The target was a gamma-glutamylcyclotransferase family protein from Anoxynatronum.

Target sequence: MDQSSMEVLVFVYGTLMQGRSNHHYLSNSQRLGEGIVQDYQLYHLGEYPGMVPSVGCQVKGEVYRINETTLAQLDELEDEGGEYRRVKMPVTMAAVTLEEVYSYVYQLPVDEEWAVPLRQQPWSS

Starting minibinder sequence: SYVVTRAELDEARSIVRELKGRGMSAKEITDEAYERLLALVAGQGFDDEELKRVARQILREGYVELARSGELTFDDFRALIGALRRIRQQ

Predicted complex (target, then binder):
Amino acid sequence: MDQSSMEVLVFVYGTLMQGRSNHHYLSNSQRLGEGIVQDYQLYHLGEYPGMVPSVGCQVKGEVYRINETTLAQLDELEDEGGEYRRVKMPVTMAAVTLEEVYSYVYQLPVDEEWAVPLRQQPWSS
Amino acid sequence: SYVVTRAELDEARSIVRELKGRGMSAKEITDEAYERLLALVAGQGFDDEELKRVARQILREGYVELARSGELTFDDFRALIGALRRIRQQ
Repeated sequence: MDQSSMEVLVFVYGTLMQGRSNHHYLSNSQRLGEGIVQDYQLYHLGEYPGMVPSVGCQVKGEVYRINETTLAQLDELEDEGGEYRRVKMPVTMAAVTLEEVYSYVYQLPVDEEWAVPLRQQPWSS
Repeated sequence: SYVVTRAELDEARSIVRELKGRGMSAKEITDEAYERLLALVAGQGFDDEELKRVARQILREGYVELARSGELTFDDFRALIGALRRIRQQ
């Protein structure tokens, strides 16, 4: 039996992070630590953030190991296919780059006035 | 996945214009528009969870069209999307 195929990695950068309002969705998942994604820009969207592709930008967040049930719950929370799209991407943690980490990329209009520069990250509302 | 019809999008935009014109908050607009859109699609044979998802999808796409046409400021659009996100999370 191969149980490893039932777990995936996810990078979170908003309300799912430790100490944030939706973290309870990850309370039974293993936190691997802090990470950074390249070539994304973080935007403040009111009470939550989103990130969109942007060459030369960075987003700070956290990496978790989750099961398929948790992944389905996150897809529902993030309105996958509508407000966000789940995408695989490289994530750099301290000493390693993890090559296939899921994260949620924002799909709706953003305003450059609400960009969150790296010095103000991780996101804190 | 469900494909939103032009008629449904026109109705969503019409409702949002009406309620915004009455000075309603983003929460009030979203709650009322969602209720009306649930009623609009109720006869289409969806189960309860599909019905909710379809109504939210119609409203979200209506908000996006209004934002892209310039009928919503970005601040209004974000507030409306935020209110819709809170409905999903209830």

All structures and binding outcomes described here came from computation, and none was measured.

## Variant 1: F77W

F77W made a poorer predicted binder than the starting sequence. F77, on binder helix 4, had rested against target L108 and P109. With tryptophan there, the complex could not be modelled reliably, so the new contacts were unknown. The larger indole ring may have been too bulky for this hydrophobic patch. The starting sequence remained the parent.

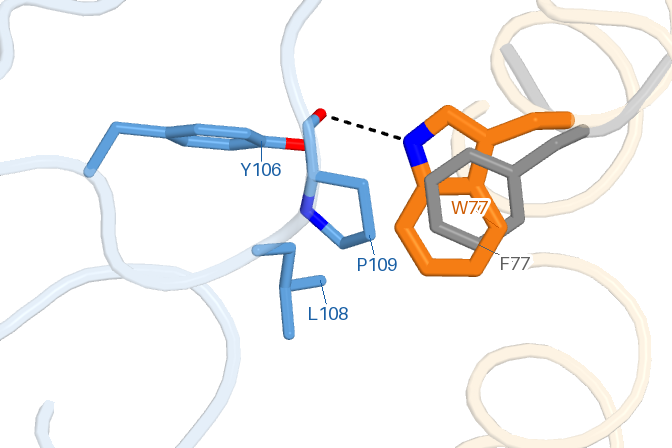
F77W beside target Y106, L108 and P109, with the old side chain in gray, the new one in orange and target residues in blue. In every panel, a dashed line is a polar contact in that particular model; the text follows the consensus of the predictions, so the two can differ.

## Variant 2: G82S+R85T

The G82S+R85T variant was a much poorer predicted binder. Both mutations lay on helix 4, where binder G82 had only grazed target Y48, while R85 had lain against Y48 and formed a salt bridge with target E78. No dependable binding mode emerged. Threonine lacks arginine's reach and charge, and serine adds bulk where there had been none, so either could have contributed. Neither was kept.

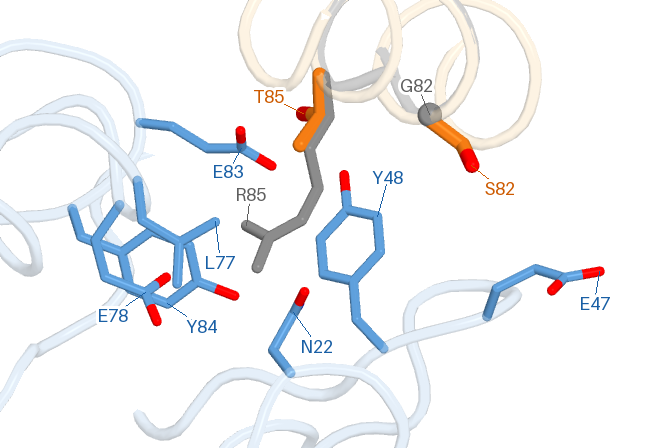
G82S+R85T laid onto the parent's pose, near target Y48, E78 and E83.

## Variant 3: R60Q

With R60Q, the design became a much better predicted binder. R60, on helix 3, had formed a salt bridge with target D79 and touched target G82. Glutamine gave up both and settled against target L108. A shorter, neutral side chain may have suited the edge of this hydrophobic patch better, since a long, charged one is costly to bury and its exposed salt bridge may have been worth little. This variant became the parent sequence.

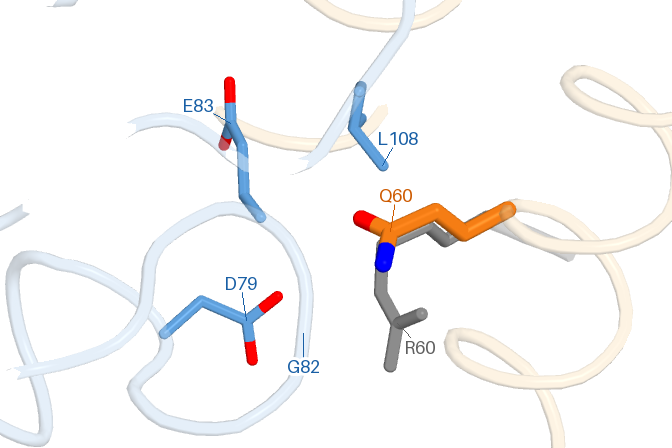
R60Q among target D79, G82, E83 and L108.

## Variant 4: E35R+F77L

E35R+F77L gave a better predicted binder. Position 35, on helix 2, made no persistent contact with the target as either residue. On helix 4, leucine at 77 kept the contact with target P109 but lost the one with L108. Nearby, binder D75 gained a hydrogen bond to target W114, and binder I81 reached target E83. The smaller leucine may have let the helix settle differently, or the charge reversal at 35 may have acted indirectly. Both mutations were carried forward.

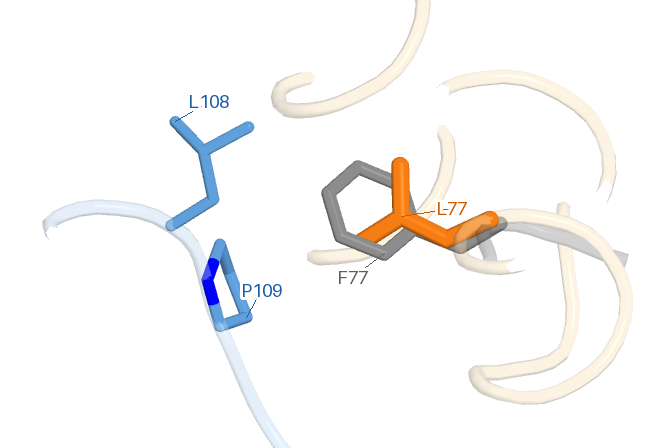
F77L next to target L108 and P109.

## Variant 5: R68Y+R78P

A much poorer predicted binder resulted from R68Y+R78P. R68, on helix 3, had only brushed target P109. R78, on helix 4, had hydrogen-bonded to the backbone of target H44 and leaned on L45 and W114. The variant could not be placed on the target with any certainty. Proline seemed the likelier cause because it disrupts helices and cannot donate a hydrogen bond, though it was not tested alone. The parent sequence was unchanged.

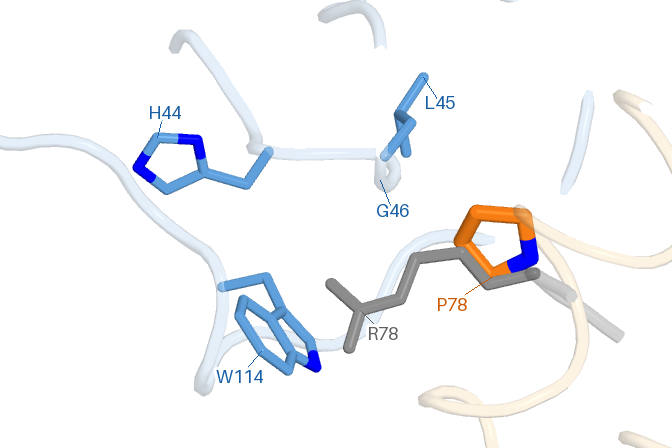
R78P near target H44, L45, G46 and W114.

## Variant 6: R85G+R88D

R85G+R88D also produced a much poorer predicted binder. In the parent, binder R85 had touched target Y48 and paired with E78 and E83. Binder R88 had hydrogen-bonded to the backbone of target E76 and L77, lain along D79 and formed a salt bridge with E83. The variant had no trustworthy pose. Glycine tends to loosen a helix, and aspartate would bring negative charge to an acidic surface, both plausible penalties. The pair was dropped.

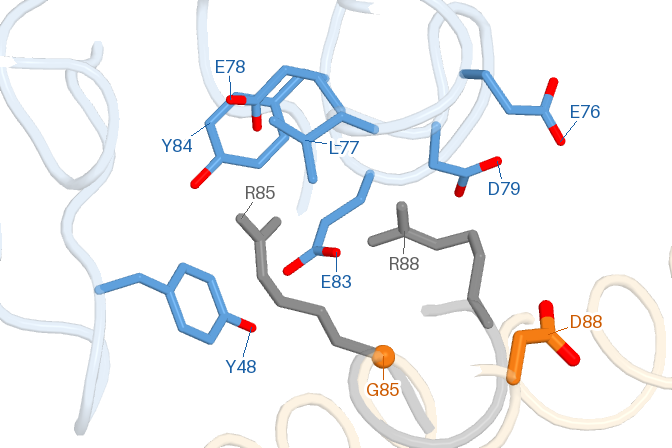
R85G+R88D overlaid on the parent's pose, with target Y48, E76, L77, E78, D79 and E83.

## Variant 7: Q60M+F74M

Q60M+F74M was a better predicted binder than its parent. Binder Q60 had touched only target L108, whereas methionine also extended to target G82 and E83. On helix 4, M74 retained the phenylalanine's contacts with target P109, V110 and W114, but not D111. The hydrogen bond from binder D75 to target W114 disappeared, as did the salt bridge from binder R85 to target E83. Flexible, nonpolar side chains may have fitted well enough to outweigh those losses, although their separate shares were unknown. This became the new parent sequence.

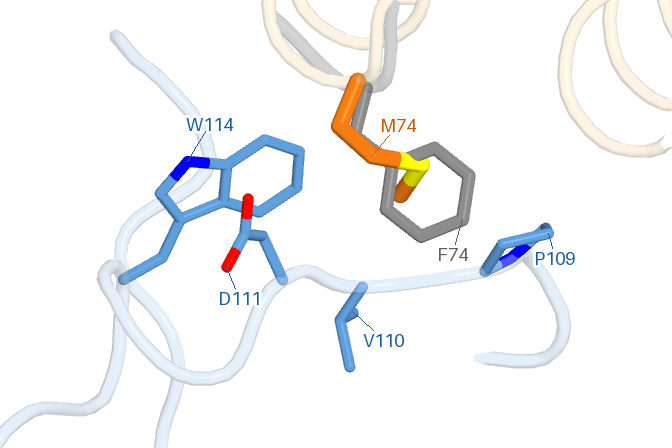
F74M alongside target P109, V110, D111 and W114.

## Variant 8: I81W+R88K

Introducing I81W+R88K left a much poorer predicted binder. I81, on helix 4, had sat against target E83 and L108, while binder R88 had engaged the target's L77 backbone, D79 and E83. No reliable complex was obtained. Tryptophan may have crowded the interface, and lysine, although still positive, cannot reproduce arginine's spread of hydrogen bonds. Neither mutation was retained.

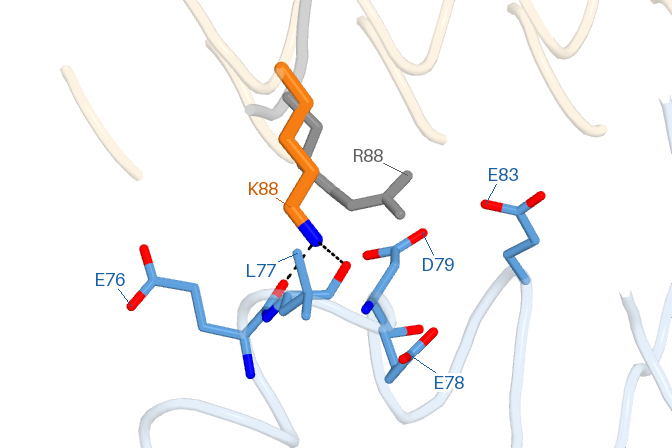
R88K near target E76, L77, E78, D79 and E83.

## Variant 9: I81V

I81V yielded a comparable predicted binder. Valine touched target E83 and L108 just as isoleucine had, which suggested that a compact, branched hydrophobic side chain was sufficient here and that the extra carbon added little. The parent sequence kept I81.

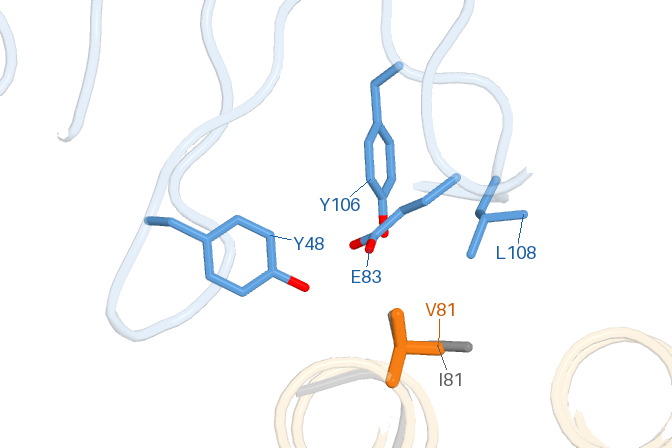
I81V among target Y48, E83, Y106 and L108.

## Variant 10: V64M+R85I

The combination V64M+R85I was a much poorer predicted binder. V64, on helix 3, had rested on target P109, and binder R85 had contacted target Y48 and E78. The variant's placement was too uncertain to read new contacts. Methionine may have been too long at 64, or isoleucine too short and nonpolar at 85. The parent sequence stayed in place.

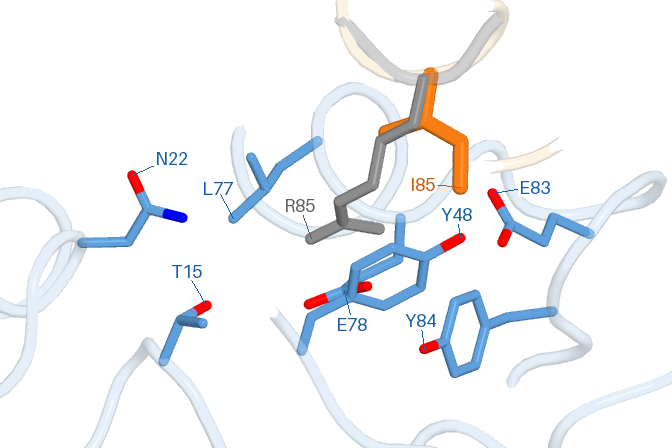
R85I superimposed on the parent's pose, near target N22, Y48, E78 and E83.

## Variant 11: R85Y

R85Y made neither a better nor a poorer predicted binder. Tyrosine lost arginine's salt bridge with target E78, but stayed against Y48 and hydrogen-bonded to target N22. Binder Q89 traded its contact with target L77 for a hydrogen bond to N22, and binder E49 came close to the like-charged target E76. Positive charge therefore appeared dispensable at 85 when a large side chain could cover Y48 and find another polar partner. With no clear gain, R85 was retained.

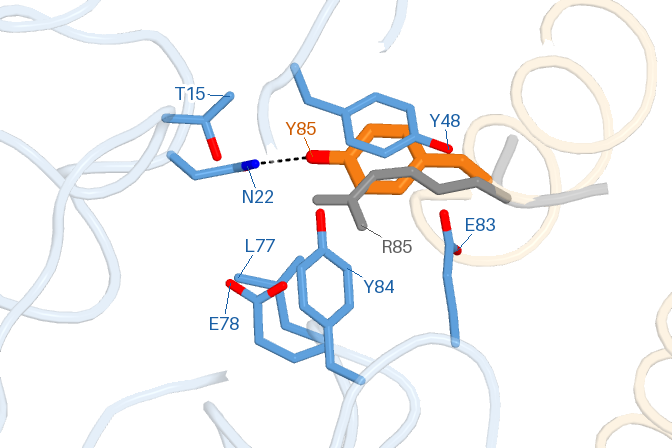
R85Y with target N22, Y48, L77 and E78.

## Variant 12: M60E+R88E

With M60E+R88E, the design was a much poorer predicted binder. Binder M60 had touched target G82, E83 and L108, and binder R88 had engaged target L77, D79 and E83. The binder adopted a different pose, in which neither glutamate held a lasting contact. Repulsion from target D79 and E83 was a reasonable explanation, though it could not be assigned to one position. Both mutations were discarded.

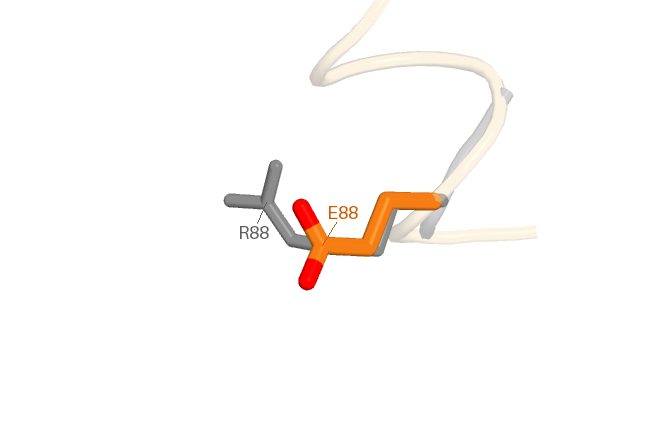
R88E with the parent laid onto the new pose, where no target residue is near enough to be drawn.

## Variant 13: R85K+R88M

R85K+R88M gave a much poorer predicted binder. Binder K85 still lay against target Y48, but its salt bridge went to E83 instead of E78. Binder M88 kept the contact with target D79 while losing arginine's salt bridge to E83 and hydrogen bond to the L77 backbone. Since variant 11 had tolerated losing the E78 bridge, the missing polar bonds at 88 were the stronger suspect, although lysine could also have contributed. The parent was retained.

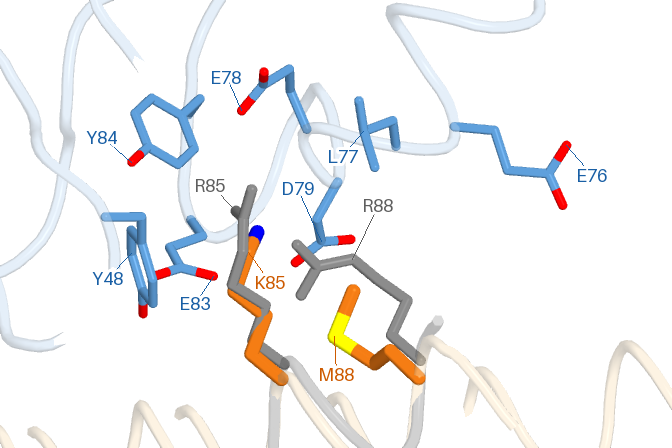
R85K+R88M facing target Y48, L77, E78, D79 and E83.

## Variant 14: R56M+G82K

The R56M+G82K variant came out as a much poorer predicted binder. R56, on helix 3, had been in marginal contact with target E76, and methionine made no sustained contact. Binder G82 had just skimmed target Y48, whereas lysine lay against E47 and Y48 and formed a salt bridge with E47. Binder R85 gained a salt bridge to target E83 and binder Q89 a hydrogen bond to the target L77 backbone, while binder M60 lost touch with E83. These mostly added contacts did not explain the decline. Neither mutation was carried forward.

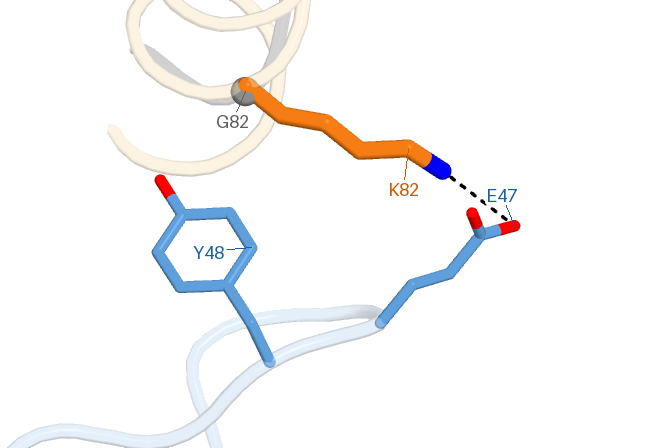
G82K beside target E47 and Y48.

## Variant 15: L77F

The reversion L77F was about as good a predicted binder as the parent. Phenylalanine kept leucine's contact with target P109 and regained L108, while binder I81 lost its contact with target E83. The two changes may have offset each other. In this background either residue served, which cautioned against crediting leucine alone for the gain in variant 4. L77 stayed in the parent sequence.

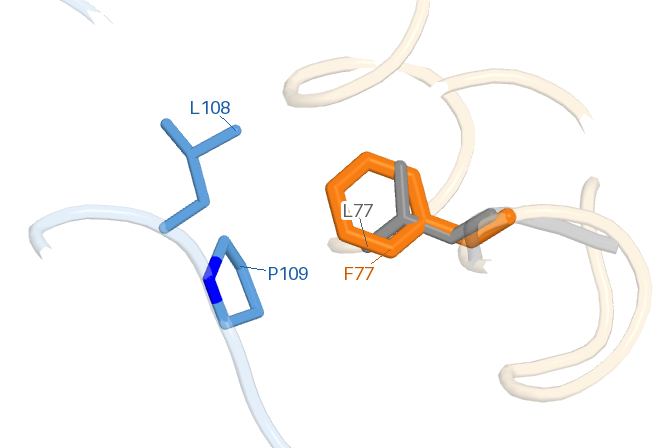
L77F against target L108 and P109.

## Variant 16: R78Q

R78Q resulted in a poorer predicted binder. Glutamine preserved the contacts with target L45 and W114 but lost the hydrogen bond to the target H44 backbone. This single mutation suggested that arginine's long reach and hydrogen-bonding tip mattered beyond its nonpolar contacts. R78 was kept.

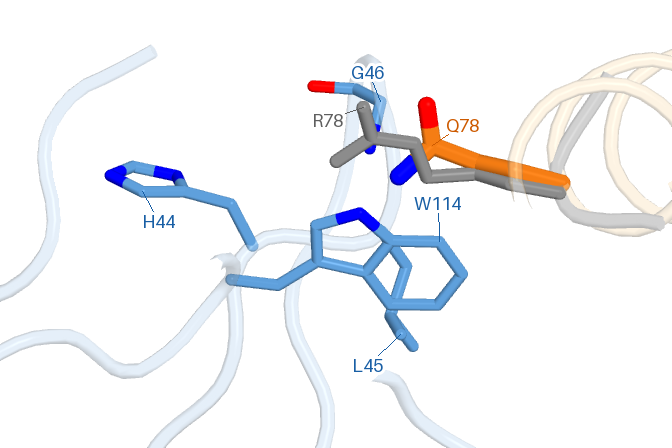
R78Q near target H44, L45, G46 and W114.

## Variant 17: I81M+R85M

I81M+R85M was a much poorer predicted binder. In the parent, binder I81 had touched target E83 and L108, and binder R85 had met target Y48 and E78. The variant bound in a different modelled pose, with M81 against target P109 and W114, and M85 against P109, V110 and D111. Without a polar anchor at 85, the helix may have drifted toward the hydrophobic patch, though M81 could have shared responsibility. The pair was rejected.

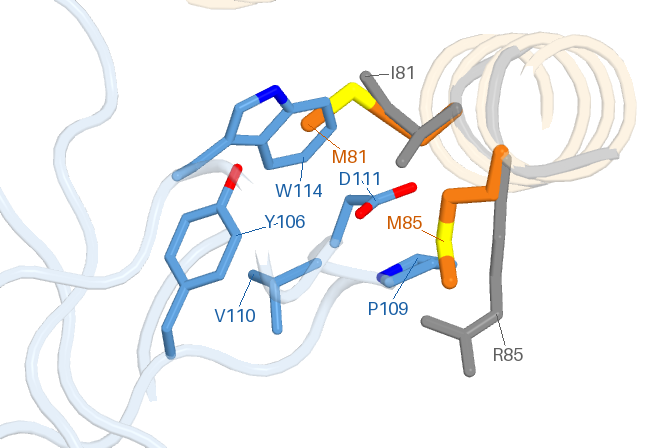
I81M+R85M with the parent laid onto the new pose, near target P109, V110, D111 and W114.

## Final design

Variant 7 was the best design overall. It differed from the start by E35R+R60M+F74M+F77L and was a much better predicted binder, with a confidently modelled interface.

Final sequence: SYVVTRAELDEARSIVRELKGRGMSAKEITDEAYRRLLALVAGQGFDDEELKRVARQILMEGYVELARSGELTMDDLRALIGALRRIRQQ

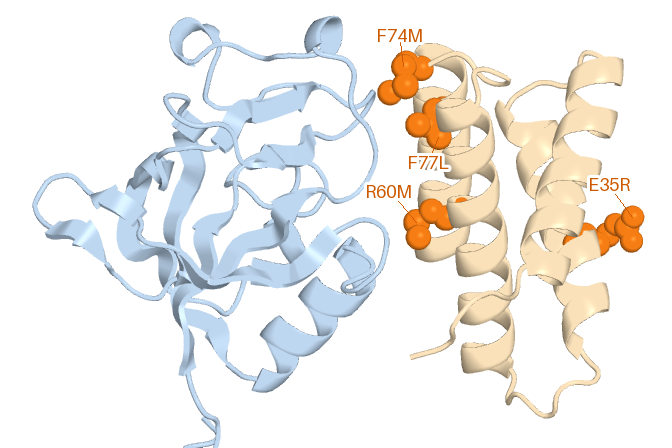
The whole final complex, with the target in pale blue, the binder in pale orange and side chains that differ from the start as orange spheres.

## What the predictions favored

The predictions favored a binder whose helices 3 and 4 covered the target's L108, P109, V110 and W114 patch with moderately sized nonpolar side chains. These were M60, V64, M74, leucine or phenylalanine at 77, and isoleucine or valine at 81. Position 60 did best uncharged, and replacing its arginine gave a large predicted gain despite the loss of a salt bridge.

Around that patch, the predictions favored long side chains able to make polar bonds. Binder R78 reached the target H44 backbone. Binder position 85 covered target Y48 and worked as arginine paired with E78 or as tyrosine bonded to N22. Binder R88 engaged the target L77 backbone and E83, and every variant replacing it fared much worse, although each carried a second mutation. Binder R53, which paired with target E76, and Q89, which touched target L77, were never varied.

The clearest changes to avoid were tryptophan at binder position 77 and glutamine at 78. Evidence from paired mutations also argued against proline at 78, tryptophan at 81, replacing binder G82, short or purely nonpolar residues at 85, and acidic residues facing target D79 and E83. Extra contacts alone did not guarantee a better predicted binder.